Antibody Fv variants against a DUF1330 domain-containing protein

The target was a DUF1330 domain-containing protein from Actinomycetes: MTIQLCVLLWARPGRADAMAAYEDTVLALLGEHDGRLLQRARTAPGAPDGVPDETQLIEFAGQAGFDGFLADPRRAALSSERDAAIARTELYPVTLDRA

The starting Fv, with VH and VL each numbered sequentially, was: VH: EVQLVESGGGLVQPGGSLRLSCAASGFTLKYSTMNWVRQAPGKGLEWVGEIDLDDGKITTHYAESVKGRFTISRDDSKNSLYLQMNSLKTEDTAVYYCARGSGGGYDPDEENENEAPWGQGTTVTVSS VL: DIVMTQTPLSLSVTPGQPASISCKSSQSLLDEDMFWKLNWVLQKPGQSPQRLIYEMPVRDSGVPDRFSGSGSGTDFTLKISRVEAEDVGVYYCMQFLNLTTFGQGTKLEIK

A model of the two together, with the target as the first chain:
């Protein structure tokens, strides 16, 4: 069963570049878990307060891939880098329609 | 090298008070969640409480068994953590450890942010 | 409060044989940051506790690769592929998703 996810990310103050670097590293792991990044949107400068700094649409071929990604030691070992860069994450399943 | 050293344990009568200290070196204690954990003789580990810096504010939380009797504080200028224990009971007899919280510190310049040391422990005996 | 339940509470293992310790939580330990807020801690005889594994699968520096953490949701496992004499002690799982709670501990002995 395909899993499609929307991920919203808020960087800590002054840490947007660090968040982007962390996400570059973590998103590179998706392919090893039958996952792929469908879209990655970085919020433009001057956006209203309270919106996420980054939005991602991610897909896994199935639960095993998603579970493997969550349990990947390479991803888990980056928890300090994540904590230093990211203030808030929201994640929820979606159904993606082709536009 | 990151290190935590507890002190201040001793023998005290029920109803008494005692203040434990925990000196940190190798990291800035202010930016970490810090915990007190205790171990009664022959028993497992029991969380006592935490102190954290959450959005610029110091927050503390306590286990129900010690709430209202114990107070956690810190002195940033001495890089030290404290546990003030009042109204001590015989069931508070334990070795008390301070420990750095998991998940690392917030300070991006700290080289040791992934380390989570425990101190050697200090013994508190509450007995008549 | 999140309750952590370990099984077995004690285990006796012949050197070179595998060991497995189960830890179950009363609720999922997956945080909003998509990390598991579950650690494994070892207390060797006469010593302070020391963290072995953090955030479910990550070994601390200096921890041998015969130790591995796995699991998801509410079910977590610590495995030792080949037990050695130096591995004796009490193993605790602990959660730090909401405050901190320890399991009861699992005493590992060599027979």
């Amino acid at each position: 069963m395909t899993i499609q996810l929307c991920v919203l990310l808020w960087a800590r103050p002054g840490r947007a570049d660090a968040m982007a670097a962390y996400e570059d590293t973590v998103l590179a792991l998706l392919g090893e878990h039958d996952g792929r990044l469908l879209q990655r949107a970085r919020t433009a400068p001057g956006a209203p307060d309270g919106v996420p700094d980054e939005t991602q649409l991610i897909e896994f071929a199935g639960q095993a891939g998603f579970d493997g990604f969550l349990a990947d030691p390479r991803r888990a070992a980056l928890s300090s880098e994540r904590d230093a860069a990211i203030a808030r994450t929201e994640l929820y399943p979606v159904t993606l329609d082709r536009a | 090298e990151v290190q935590l050293v507890e002190s201040g344990g001793g023998l005290v009568q029920p109803g008494g008070s005692l203040r434990l200290s925990c000196a940190a070196s190798g990291f800035t204690l202010k930016y970490s969640t810090m915990n007190w954990v205790r171990q009664a003789p022959g028993k497992g580990l029991e969380w006592v409480g935490e102190i954290d810096l959450d959005d610029g504010k110091i927050t503390t939380h306590y286990a129900e068994s010690v709430k209202g009797r114990f107070t956690i504080s810190r002195d940033d200028s001495k890089n030290s953590l404290y546990l003030q224990m009042n109204s001590l009971k015989t069931e508070d007899t334990a070795v008390y450890y301070c420990a750095r919280g998991s998940g690392g510190g917030y300070d991006p310049d700290e080289e040791n942010e992934n380390e989570a040391p425990w101190g050697q422990g200090t013994t508190v005996t509450v007995s008549s | 409060d999140i309750v952590m339940t370990q099984t077995p509470l004690s285990l006796s293992v012949t050197p070179g044989q595998p060991a497995s310790i189960s830890c179950k939580s009363s609720q999922s330990l997956l945080d909003e940051d998509m990390f598991w807020k579950l650690n494994w801690v070892l207390q060797k005889p006469g010593q302070s506790p020391q963290r072995l594994i953090y955030e479910m699968p990550v070994r601390d520096s200096g921890v041998p690769d015969r130790f591995s953490g796995s699991g998801s949701g509410t079910d977590f496992t610590l495995k030792i592929s080949r037990v050695e004499a130096e591995d004796v002690g009490v193993y605790y799982c602990m959660q730090f998703l909401n405050l901190t709670t320890f399991g009861q501990g699992t005493k590992l002995e060599i027979k």

Every structure and effect described here came from computational prediction, and none was measured.

The way I see it, VL F35I was a loss for predicted binding. In the starting design, which served as the parent sequence, this CDR-L1 phenylalanine lay against R75, A76, S79 and R82 on a target helix. The variant could not be placed reliably, perhaps because a branched side chain cannot cover that surface as a flat ring does.

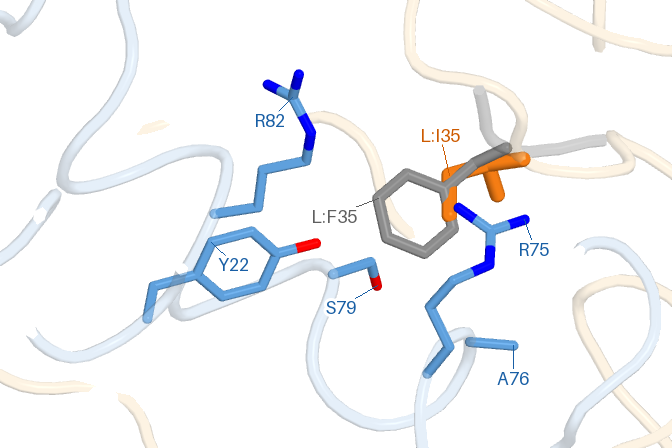
VL F35I near target Y22, R75, A76, S79 and R82, with the old side chain gray, the new one orange and target residues blue. The close-ups each come from a single predicted structure, whose polar contacts are dashed; some don't hold up in repeat predictions, and the text doesn't count them.

VL L30M + VL F35I was worth a look, because it greatly impaired modelled binding. VL L30, also in CDR-L1, had rested on target L70, and the variant had no dependable pose. The loss exceeded that from VL F35I alone, suggesting that methionine added a cost of its own.

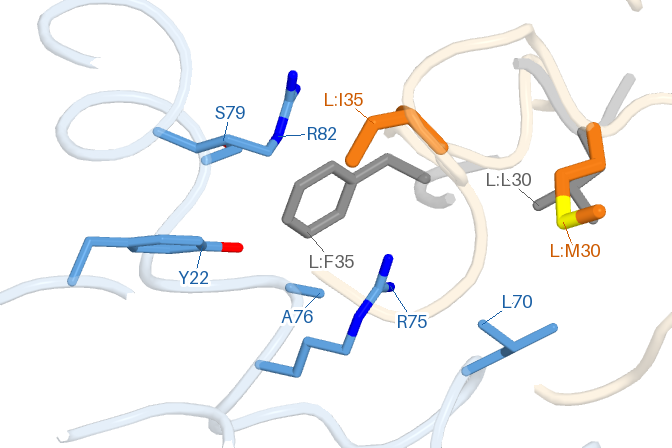
VL L30M + VL F35I with target L70, R75, A76, S79 and R82.

Model output for VH G103L + VH Y106W: impaired binding. In CDR-H3, G103 had grazed target S80 and D83, while Y106 had leaned on target R12. Either larger side chain might have crowded the loop, but the structure was too uncertain to tell.

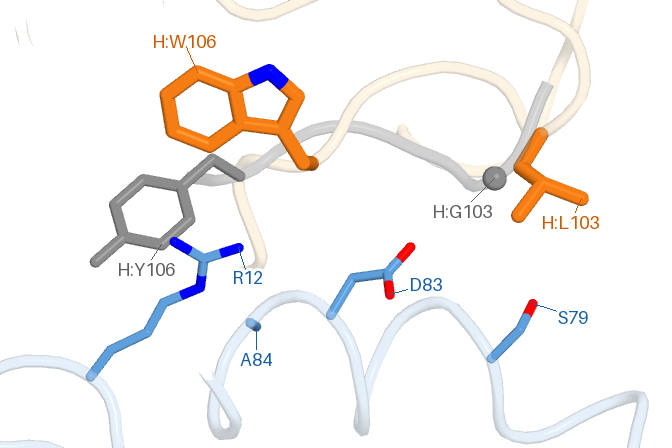
VH G103L + VH Y106W with target R12, S79, D83 and A84.

As I read it, VH N114H + VL F35D was a predicted loss for binding. The pair replaced an asparagine that hydrogen-bonded to target S80 and put a small, charged group where the ring had covered the helix. The new contacts could not be established.

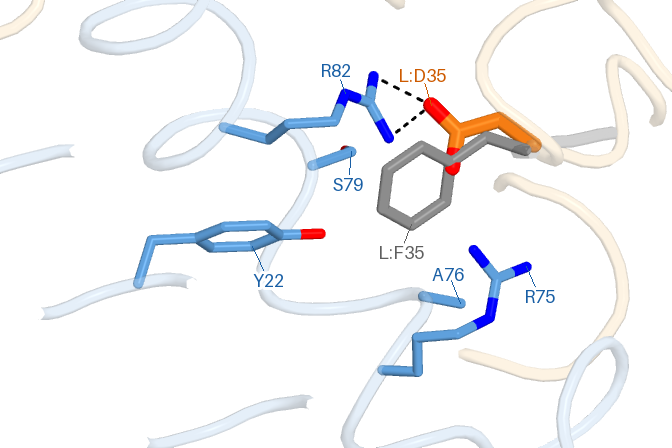
VL F35D with target Y22, R75, A76, S79 and R82.

VL F35N merited a look, because it sharply weakened predicted binding. No clear binding mode emerged. Small, polar asparagine probably could not reproduce the ring's packing against target A76 and the nonpolar stems of target R75 and R82.

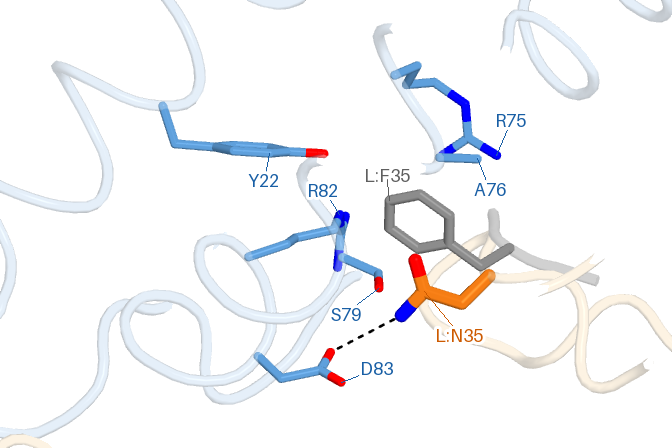
VL F35N with target R75, A76, S79, R82 and D83.

For VH Y106F + VL L29V, the model output was impaired binding. The first mutation removed the hydroxyl from the ring beside target R12, and the second shortened a CDR-L1 residue with no consistent target contact. A lost polar interaction or altered loop support was possible, but there was no trustworthy structure to check.

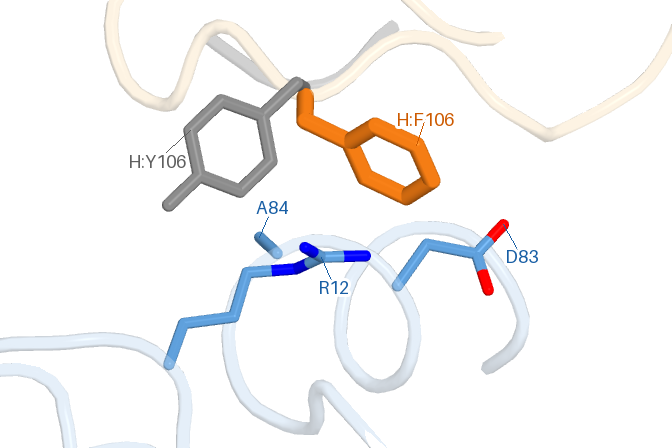
VH Y106F with target R12, D83 and A84.

The way I see it, VL F35D alone was a loss for computed binding. Its pose was unresolved, and any attraction to target R75 and R82 apparently failed to make up for the ring. The loss resembled that of VH N114H + VL F35D, so the histidine had shown no clear effect of its own.

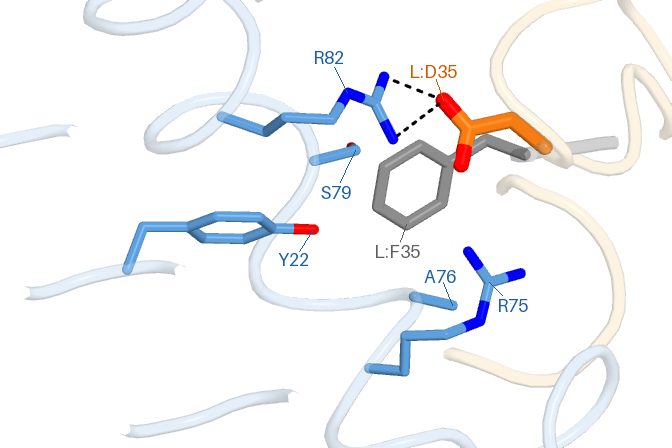
VL F35D beside target Y22, R75, A76, S79 and R82.

VH G104L + VL V58W deserved a look, because it severely impaired predicted binding. VH G104 had made no lasting target contact, while VL V58 in CDR-L2 had sat against target A76 and A77. Tryptophan may have been too bulky there, or CDR-H3 may have needed its flexible glycine; the uncertain pose left both possibilities open.

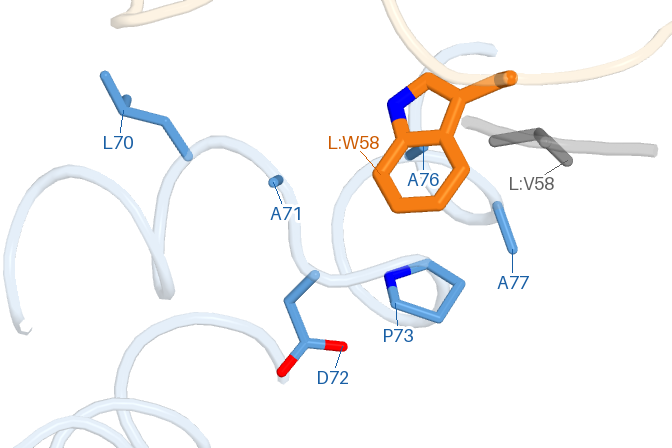
VL V58W with target A71, P73, A76 and A77.

Model output for VH P108Y + VL F35V: greatly impaired binding. The variant did not settle convincingly on the target. Valine probably covered too little of the helix, in line with the other replacements of VL F35. VH P108 had no regular target contact, but losing it could have reshaped CDR-H3.

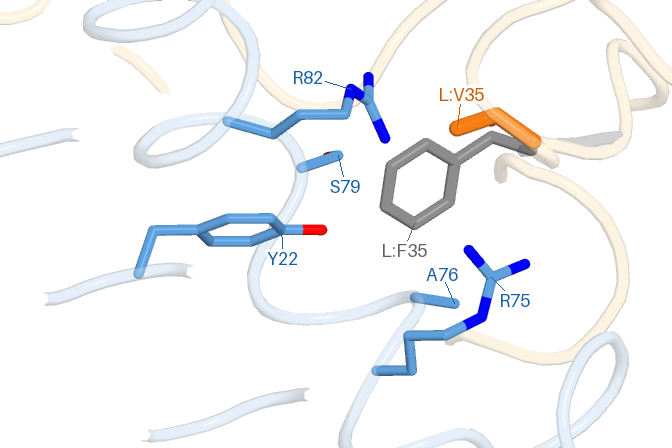
VL F35V with target Y22, R75, A76, S79 and R82.

To my eye, VH Y106F + VH P108K was a loss for predicted binding. The pair removed the hydroxyl near target R12 and traded a rigid proline for a flexible, positive lysine, with no reliable pose resulting. Both variants containing VH Y106F had now lost ground, although neither isolated it.

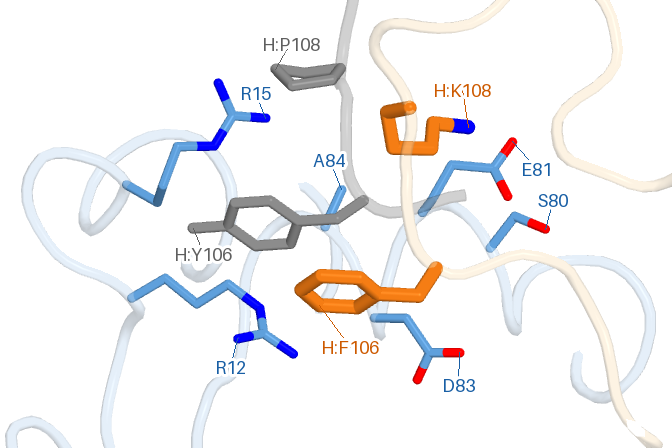
VH Y106F + VH P108K with target R12, R15, S80, E81, D83 and A84.

VL E32S was worth a look, because it hardly moved predicted binding. The CDR-L1 glutamate had only brushed target T89, and serine brushed target T89 and L91, as might be expected of a peripheral position. VL K37 also came near the like-charged target R82, without evident net cost. The parent sequence remained the starting design.

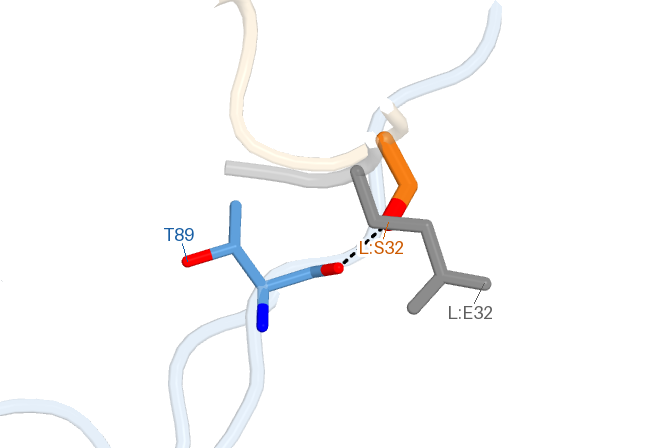
VL E32S with target T89.

Model output for VH E113Y: improved binding. The CDR-H3 glutamate had scarcely reached target S80, whereas tyrosine packed against it. The ring plausibly added contact surface, and removing a negative charge near target D83 may also have helped. This variant became the parent sequence.

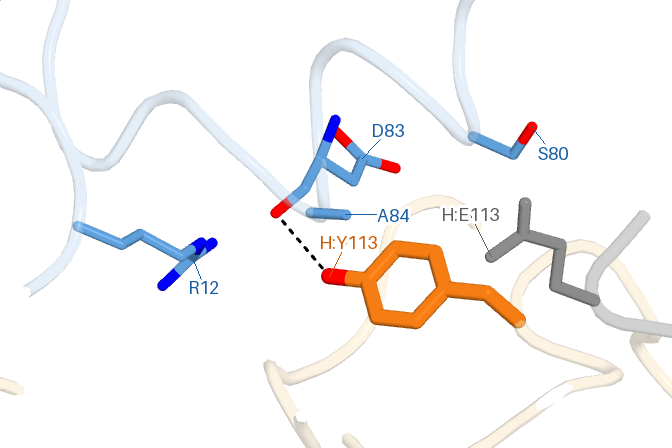
VH E113Y with target R12, S80, D83 and A84.

The way I see it, VL M34I was a large predicted loss against the new parent sequence. This CDR-L1 methionine had nestled among target F66, L70 and L91 and made a backbone hydrogen bond to target R75. The variant's placement was uncertain, but shorter, branched isoleucine probably fitted that hydrophobic patch less well than a long, flexible chain.

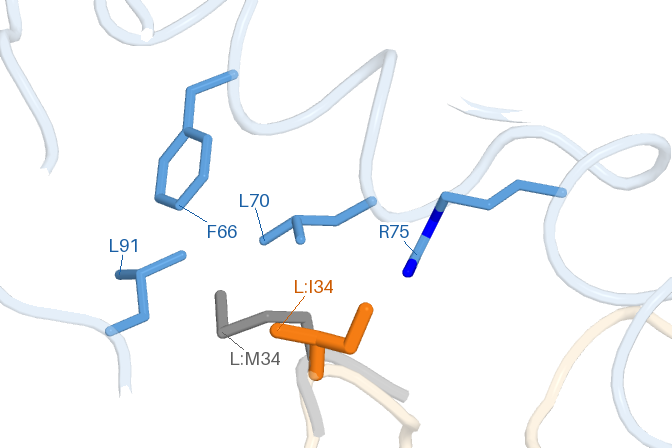
VL M34I laid onto the earlier design's pose, with target F66, L70, R75 and L91.

VH G103Y + VL F35I merited a look, because it impaired modelled binding. In the parent sequence, VH G103 skimmed target D83 and VL F35 covered target R75, A76 and R82. The new contacts were undetermined. VL F35I had already been harmful alone, so the tyrosine did not need to be at fault.

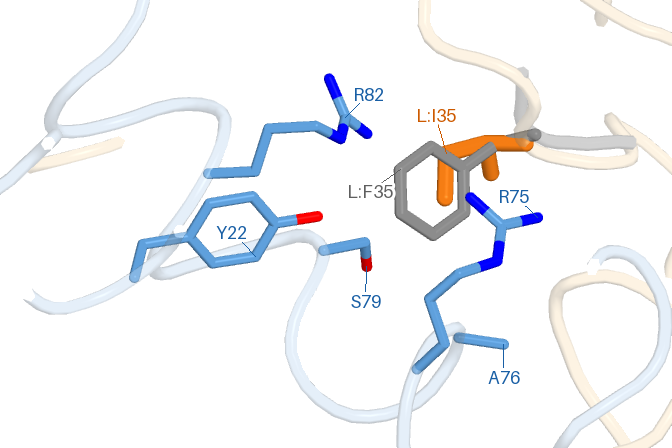
VL F35I with target Y22, R75, A76, S79 and R82.

For VL L30I, the model output was much weaker binding. Leucine had packed against target L70, and its isomer yielded no credible pose. Together with the apparent cost of methionine, this suggested that the position depended on leucine's shape as well as its hydrophobicity.

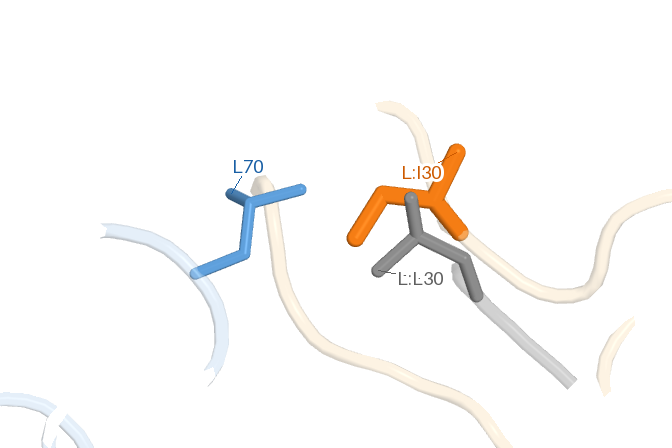
VL L30I with target L70.

As I see it, VH Y106W + VL E55Q was a non-event for predicted binding. In the parent sequence, VH Y106 touched target R12, R15 and A84, whereas tryptophan kept only R12. In CDR-L2, glutamine retained the hydrogen bond to target S79 and traded glutamate's salt bridge with target R82 for a hydrogen bond to the backbone of target A76. VL D33 also lost its salt bridge to target R82. Gains and losses may have balanced, and neither mutation was kept.

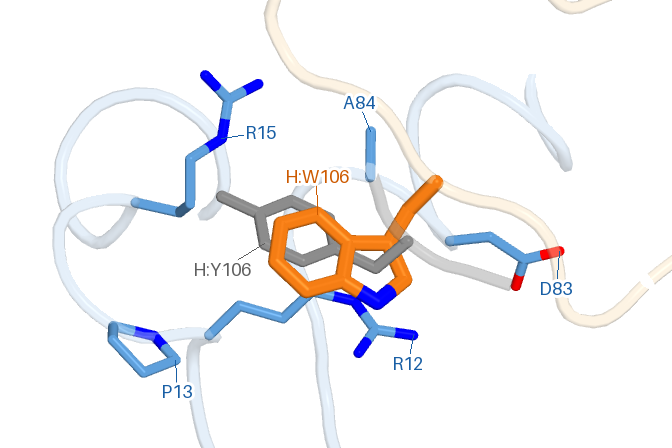
VH Y106W with target R12, P13, R15, D83 and A84.

VH E115D + VL P57V was worth a look, because it greatly improved predicted binding. VL P57 in CDR-L2 had lain against target P73 and A76, while valine met target A71 and P73. VH position 115 made no persistent target contact before or after. Replacing proline may have let CDR-L2 sit more comfortably, but an indirect effect of aspartate on CDR-H3 could not be excluded. Both mutations entered the parent sequence.

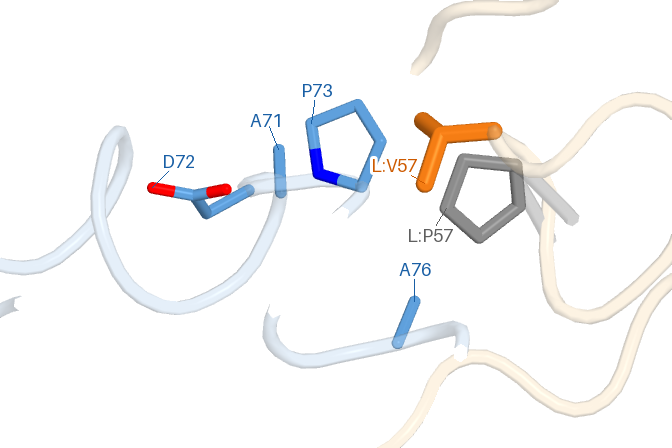
VL P57V with target A71, D72, P73 and A76.

Model output for VL V57F: severely impaired binding. Phenylalanine still touched target A71 and P73, but neighboring VL M56 lost its packing against target A71, suggesting that the bulky ring displaced the loop. VL D33 was no longer close to the like-charged target D83, though any relief was evidently insufficient. Valine was retained.

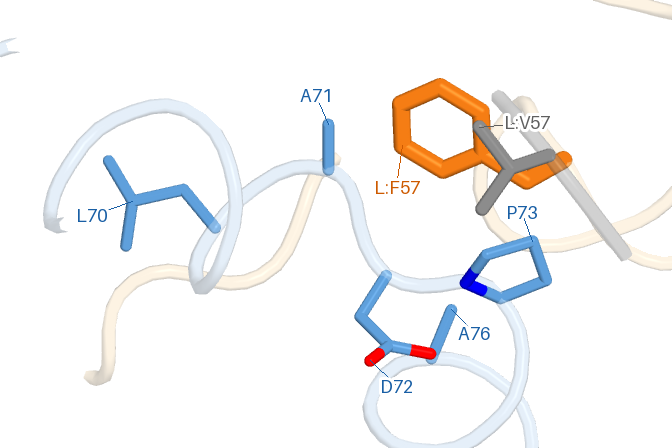
VL V57F with target L70, A71, D72, P73 and A76.

The best design overall carried VH E113Y + VH E115D + VL P57V, had a confidently modelled interface and was predicted to bind far better than the start: VH: EVQLVESGGGLVQPGGSLRLSCAASGFTLKYSTMNWVRQAPGKGLEWVGEIDLDDGKITTHYAESVKGRFTISRDDSKNSLYLQMNSLKTEDTAVYYCARGSGGGYDPDEENYNDAPWGQGTTVTVSS VL: DIVMTQTPLSLSVTPGQPASISCKSSQSLLDEDMFWKLNWVLQKPGQSPQRLIYEMVVRDSGVPDRFSGSGSGTDFTLKISRVEAEDVGVYYCMQFLNLTTFGQGTKLEIK

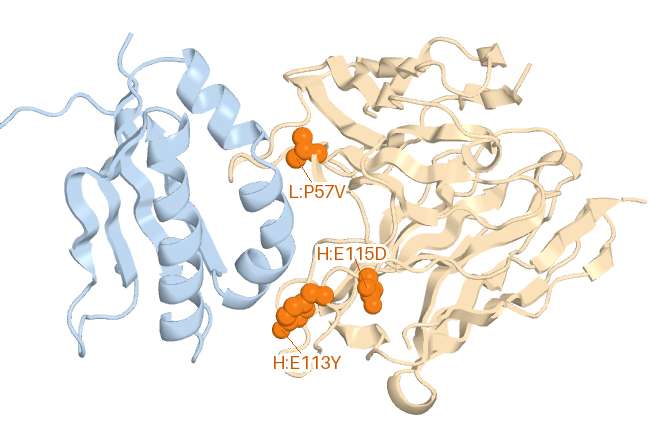
The whole final complex, with the target pale blue, the binder pale orange and the side chains of VH E113Y, VH E115D and VL P57V as orange spheres.

The predictions favored a binder that covered the largely helical target surface from L70 to A84 with closely fitted nonpolar side chains. In CDR-L1, that meant an aromatic ring at VL 35 across target R75, A76, S79 and R82, leucine at VL 30 against target L70, and flexible methionine at VL 34 reaching target L70 and L91. In CDR-L2, it meant VL M56 on target A71 and compact valines at VL 57 and 58 along target A71, P73, A76 and A77, although the gain with VL V57 was never separated from VH D115.

In CDR-H3, the predictions favored tyrosine over glutamate at VH 113 against target S80, and the best design kept VH Y106 against target R12 and A84. Its polar contacts included hydrogen bonds from VH N114 to target S80 and from VL E55 to target S79, and a salt bridge from VL D33 to target R82, though none was shown to be essential. The changes to avoid were smaller or polar replacements for VL F35, isoleucine at VL 30 or 34, and a large ring at VL 57. Enlarging VL V58, removing the VH Y106 hydroxyl, and replacing VH G103, G104 or P108 also appeared unfavorable, but were tested only in pairs.